User: An arginine sits beside a leucine on one helix of my target, a PfkB family carbohydrate kinase from Alphaproteobacteria. What suits a minibinder at this site?

Target: MKPKITVVGSFAVGMTIRTPVLPVFGETLLGSDFDMGPGGKGSNQAVAAARLGADAALVARVGSDPLATIAHDLYRAEGVDPAQVVALSDRATGVGFIILNTEGDNFIILDMGANDAMDAAAVDAAADRIAQSDVVMAVLEIPTAAASRAMALGRAAGRPHYPQSGAGASVARRNLRQCRCADAQ

Starting binder: MNKEELIELMVELVIELSSIPPSYSKAIIKKILDGKTVTVPDEVKNGKLKEFLEKNKDKIEEFKKLKKEVD

In silico complex, binder last:
């Protein structure tokens, strides 16, 4: 039987460009090697779980812009259950602008966008999925209220005896739940 | 390895592999599932992942067997 893993987390599109120097305001510089792709700690965890053979789901928020299609295409291709990846009409999809210099140092501007709309109600909408999960993971890139609610629902569905910082679960036949509260990323 | 131990290893792998560039994590996951020797390229610059994979070598080998039997 496949482990069921639910990640309550984030999605953002990373946009990377290379330049040897950062511009000052008002300046136009030529950069190189533009790249754009899916990111976000929650999305990365859900995708890794699916690739490792888990029944993986992501609870997240995206916009209704073209960047959201990157998320939908990713989860379809990777087999992440997207039922709780909800598009919002009033928020943009999260983005990260990443500038790399020739030494590999970076500069990041992050707009969390729709990820800032994650709240306890969004997590409650996923309560049935969370109750069926062997593990619930939450990331720190979303509001604390959403992460805390995810952990509370995971605990209510089982009888965990494991410390929060451990990778433990309670009894296997009760569908073990685990909070990753020590993940500062 | 029982289901609880499988889940614990999978969670630890998810955490460690989601902290490195996705192209490297995809390749490492493929090697794990194919039962191949897993090495972390020096370019990744993540000694924590290297140490984790070495420390858990026997569990990862058992994980590959369990995944094969489930699928």

Reply: Every structure and verdict here comes from computation, not measurement. Each substitution is in the binder and is judged against the parent sequence, the best design so far.

User: Binder Lys3 forms a salt bridge with target Asp134, and Glu4 touches target Tyr162. Does K3N with E4K improve binding?

Reply: No, it is predicted to be roughly neutral. The binder shifts, with Asn3 meeting target Met1 and Lys4 target Leu176, perhaps offsetting the lost contacts.

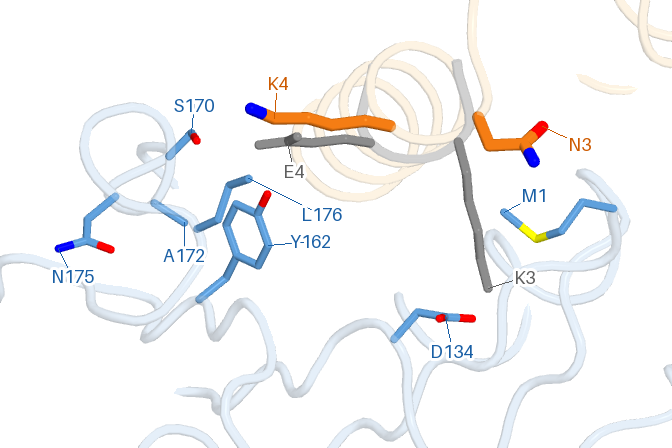
K3N and E4K near target Met1, Asp134, Tyr162 and Leu176, with old side chains gray, new ones orange and target residues blue. Dashes in these pictures mark polar contacts in a single prediction; a bond that most other predictions lack is treated as absent in the text.

User: In the first helix, Leu13 touches target Leu52; Val14 its Gln45, Ala48, Ala49 and Met137; Ile15 its Met137; and Ser18 its Asn44 and Gln45. Do L13W, V14Y, I15Y and S18H together gain affinity?

Reply: No, predicted affinity falls sharply, and no reliable pose emerges. Four larger rings probably crowd this face.

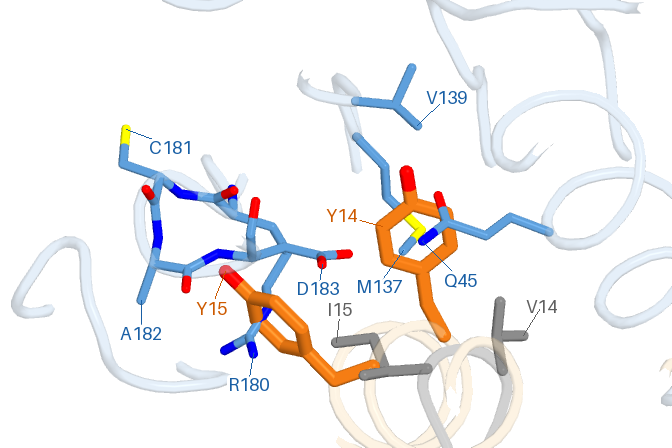
V14Y and I15Y overlaid on the parent's pose, near target Gln45 and Met137.

User: Ile29 rests on target Ala48, Arg51 and Leu52, and Phe63 on that same leucine. I29V with F63Y: keep, cut or indifferent?

Reply: Cut; modelled binding worsens. Tyr63 hydrogen-bonds to the target's Leu52 backbone, but the shorter Val29 misses Ala48. Looser packing may contribute, though neither substitution is isolated.

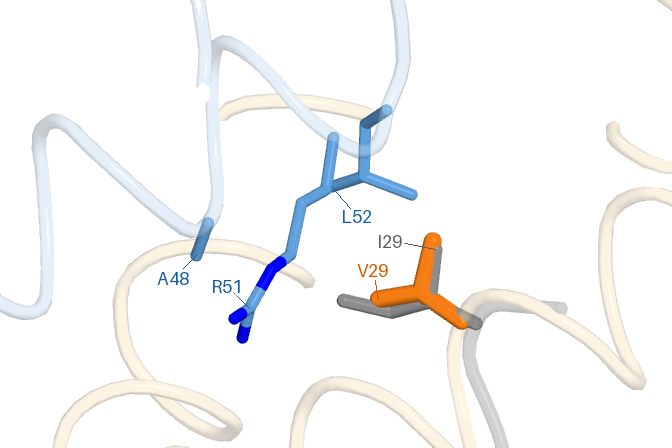
I29V beside target Ala48, Arg51 and Leu52.

User: Does L13E, at the contact with target Leu52, improve complementarity?

Reply: No, predicted binding is much worse, with no dependable placement. A carboxylate is probably costly to bury against leucine.

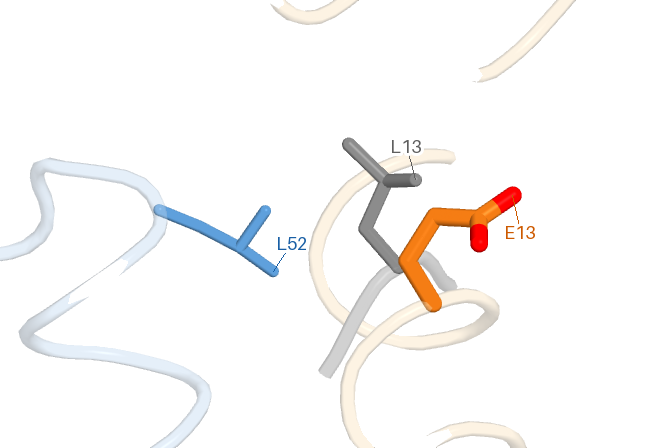
L13E beside target Leu52.

User: Val14 faces target Ala48 and Ala49, while Lys67 grazes target Leu52 and Gly53. Does V14W with K67G enhance affinity?

Reply: No, computed affinity is greatly diminished and the pose is uncertain. Tryptophan may not fit, and glycine may destabilize the fourth helix.

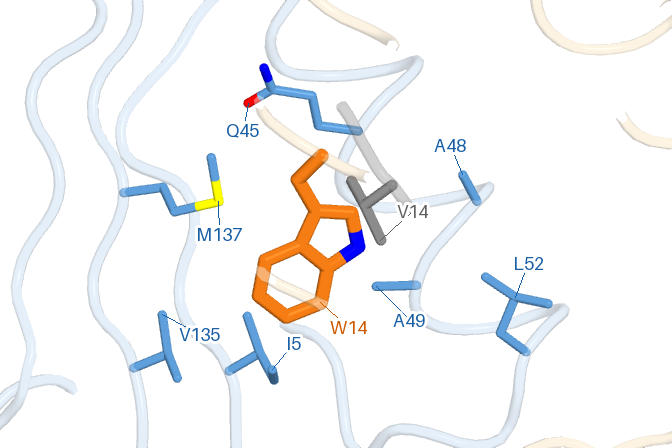
V14W among target Gln45, Ala48, Ala49 and Met137.

User: Ile15 lies against target Met137, and Phe63 against target Leu52. Does I15D with F63Y improve binding?

Reply: No, the prediction is about level. Asp15 only brushes target Gln45, while Tyr63 again bonds to the target's Leu52 backbone. Binder Val11 now reaches Met137, possibly covering for the isoleucine.

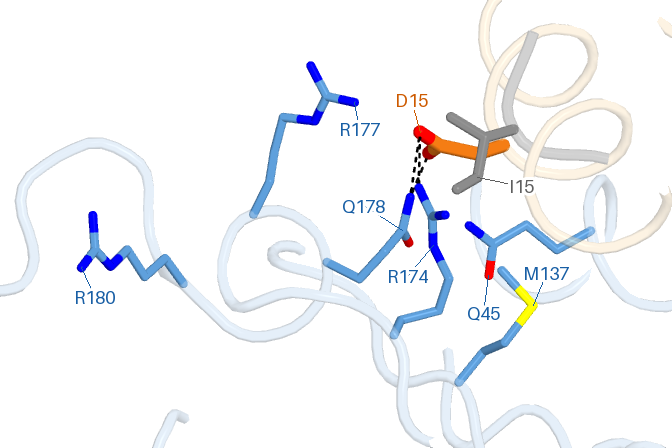
I15D near target Gln45 and Met137.

User: Lys26, in the second helix, lies against target Arg51 despite their like charges. Is K26L a gain-of-affinity substitution?

Reply: No, it greatly reduces predicted affinity. The pose shifts, but Leu26 still touches the arginine without the repulsion, so the contacts leave this unexplained.

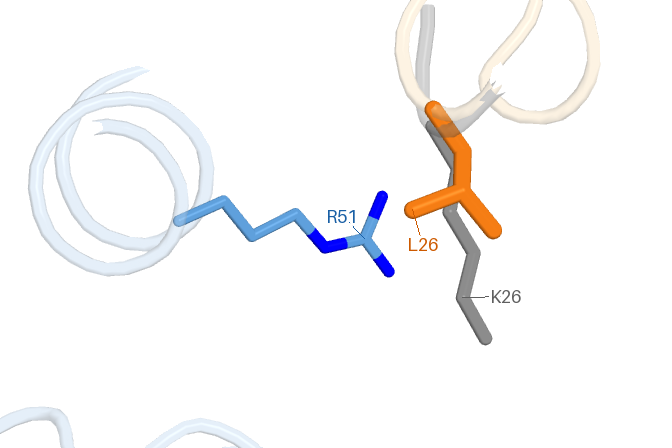
K26L beside target Arg51.

User: Glu4 touches target Tyr162, and Val14 the patch around target Ala48. What is your call on E4H with V14K?

Reply: Cut; modelled binding is far worse, with no trustworthy pose. Burying a long, charged lysine in that patch is a plausible cause.

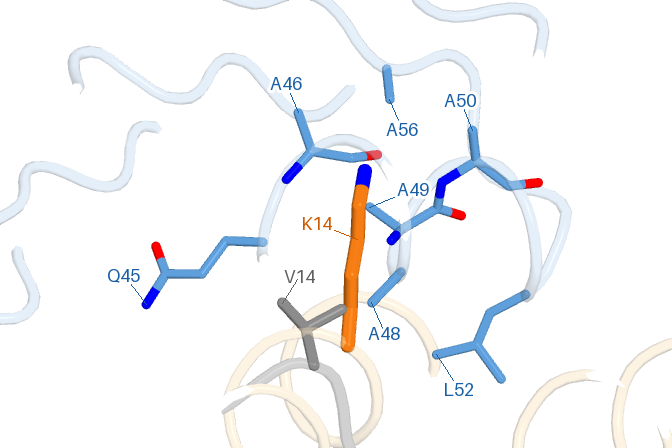
V14K overlaid on the parent's pose, near target Gln45, Ala48, Ala49 and Leu52.

User: Glu12 has no steady partner, while Leu13, Ile15 and Lys26 touch target Leu52, Met137 and Arg51 respectively. Do E12L, L13H, I15T and K26L improve complementarity?

Reply: No, predicted binding drops steeply and the placement is unresolved. K26L is damaging alone, and making two nonpolar contacts polar may add to that.

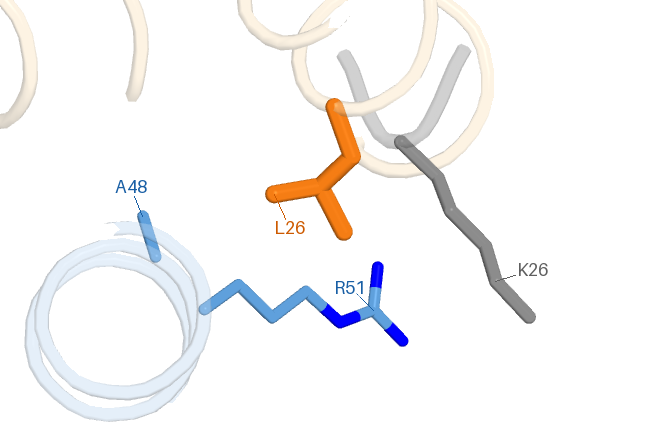
K26L near target Ala48 and Arg51.

User: Lys3 pairs with target Asp134. Does K3R enhance affinity?

Reply: Yes, computed affinity is enhanced, and this candidate becomes the parent sequence. Arg3 keeps the salt bridge and hydrogen-bonds to the target's Met1 backbone, so its broader guanidinium group may serve both partners. Binder Leu6 slips off target Pro3.

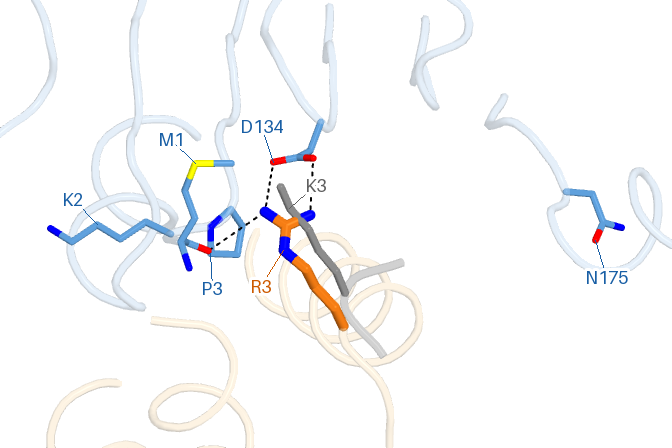
K3R near target Met1 and Asp134.

User: Leu6, Pro21, Ser25 and Pro41 now lack steady target contacts. Do L6Y, P21S, S25Q and P41V improve binding?

Reply: Yes, in the prediction, and all four carry forward. Tyr6 reaches target Pro3. Gln25 hydrogen-bonds to target Arg51 and the backbone of Asn44 and Ala48, while Ser21 and Val41 stay clear. The shifted pose also eases the repulsion between binder Lys26 and Arg51. Longer reach at positions 6 and 25 may help, but neither is isolated.

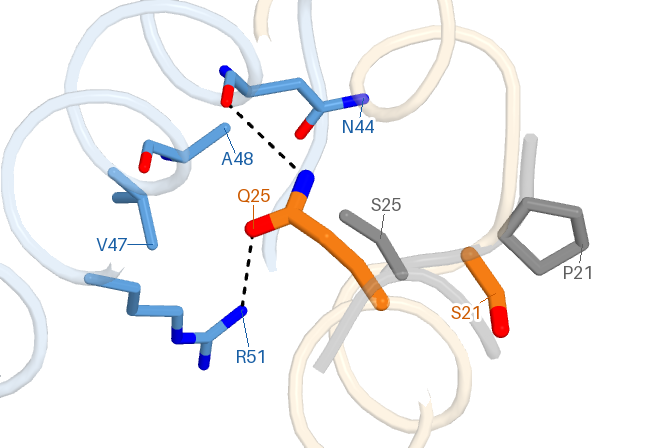
S25Q and P21S near target Asn44, Val47, Ala48 and Arg51.

User: Glu12 makes no lasting target contact. Does E12D gain affinity?

Reply: No, predicted affinity falls. Asp12 has no partner either, but the binder shifts, and its Leu13 and Lys67 leave target Leu52. Aspartate's weaker helix preference may be responsible.

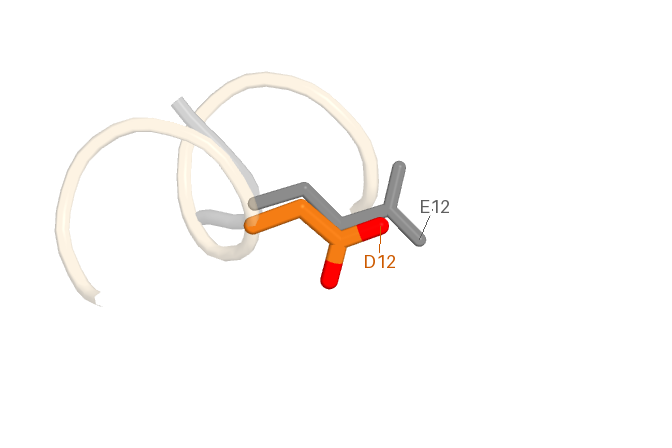
E12D, with no target residue close enough to draw.

User: Val14 touches target Gln45, Ala48, Ala49 and Met137; Ser18 meets target Asn44 and Gln45. V14A with S18A: keep, cut or indifferent?

Reply: Indifferent; modelled binding is flat. Ala14 retains just the two target alanines, and Ala18 preserves a backbone hydrogen bond to Asn44. Small side chains apparently suffice.

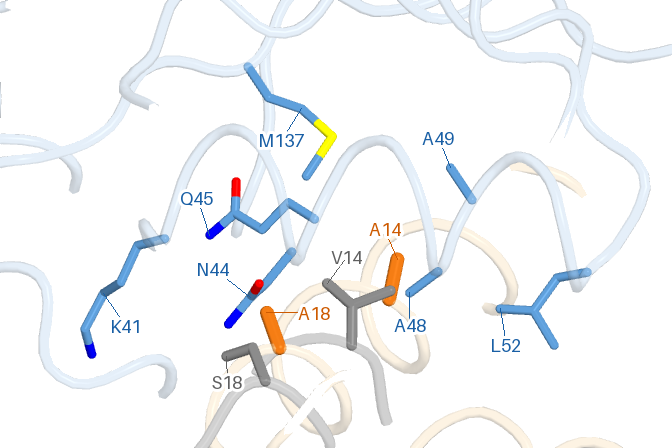
V14A and S18A near target Asn44, Gln45, Ala48 and Ala49.

User: Pro22 touches target Pro38 and makes a backbone hydrogen bond with target Arg51; Lys64 has no steady contact. Does P22L with K64I improve complementarity?

Reply: Yes, predicted binding improves, and both join the parent sequence. Leu22 keeps those contacts and adds target Asn44, Val47 and Leu74, while Ile64 stays off the interface. Filling that largely nonpolar patch is the likely reason, though the substitutions come together.

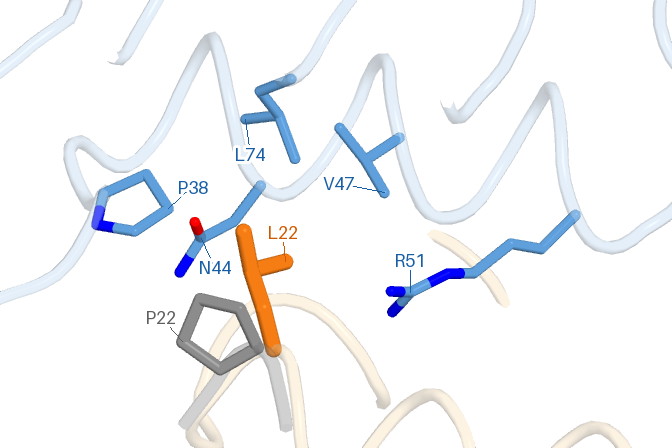
P22L among target Pro38, Asn44, Val47, Arg51 and Leu74.

User: Arg3 links target Met1 and Asp134, and Val14 spans target Gln45 to Met137. Does R3A with V14A enhance affinity?

Reply: No, computed affinity is comparable. Ala3 loses its partners, and Ala14 keeps only target Ala48 and Ala49. Despite its earlier gain, the arginine seems dispensable in this background.

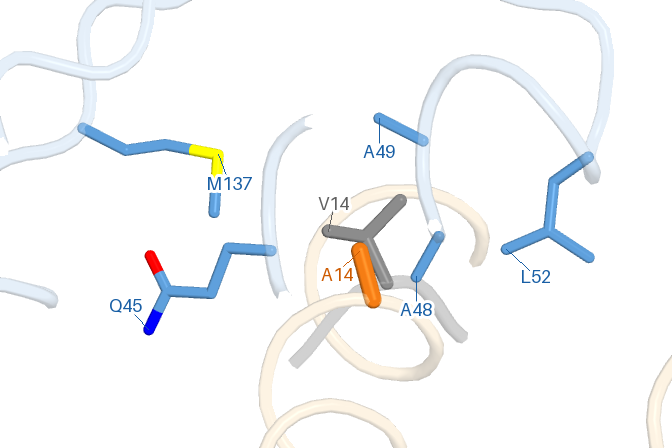
V14A near target Ala48, Ala49 and Met137.

User: Lys48, in the binder's fourth helix, has no steady target contact. Does K48V improve binding?

Reply: No, predicted binding worsens. Val48 also stays clear, yet binder Leu13 and Lys67 slide off target Leu52. Valine suits helices poorly, so the effect may be indirect.

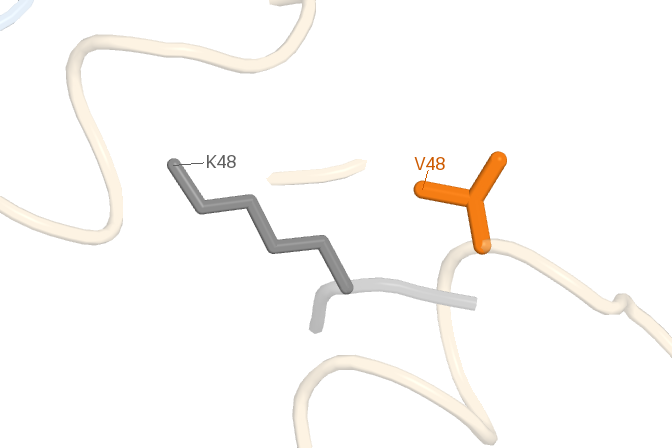
K48V with the parent overlaid on the new pose and no target residue close enough to draw.

User: Which design comes out best?

Reply: The candidate carrying K3R, L6Y, P21S, P22L, S25Q, P41V and K64I has a confidently modelled interface and is predicted to bind far better than the start.

Final binder: MNREEYIELMVELVIELSSISLSYQKAIIKKILDGKTVTVVDEVKNGKLKEFLEKNKDKIEEFIKLKKEVD

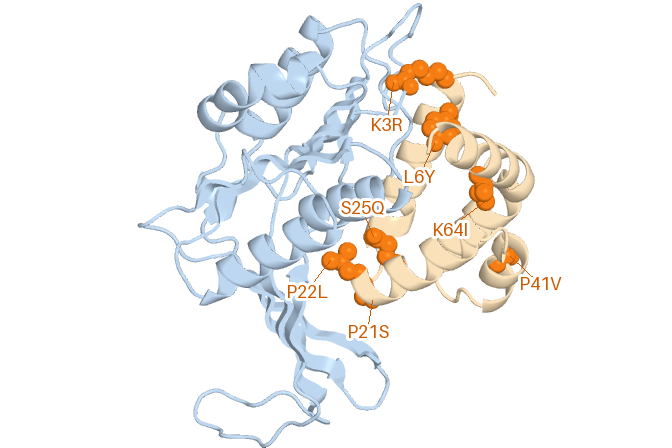
The final complex, with the target pale blue, the binder pale orange and substituted side chains as orange spheres.

User: What does this target want from a binder?

Reply: The predictions favor a nonpolar first-helix face, with Ile7, Met10, Val11 and Leu13 covering target Pro3, Val135 and Leu52, and small side chains at binder positions 14 and 18. In the second helix, they favor Leu22 by target Val47 and Leu74, Gln25 for hydrogen bonds, and Lys26 and Ile29 against target Arg51. At the edge, Tyr6 and Arg3 belong to favored candidates, though positions 3 and 15 appear tolerant.

They disfavor charge or bulky rings at positions 13 and 14, judging mostly from combined substitutions, and leucine at 26. Even away from the interface, they argue against the poorer helix formers Asp12 and Val48.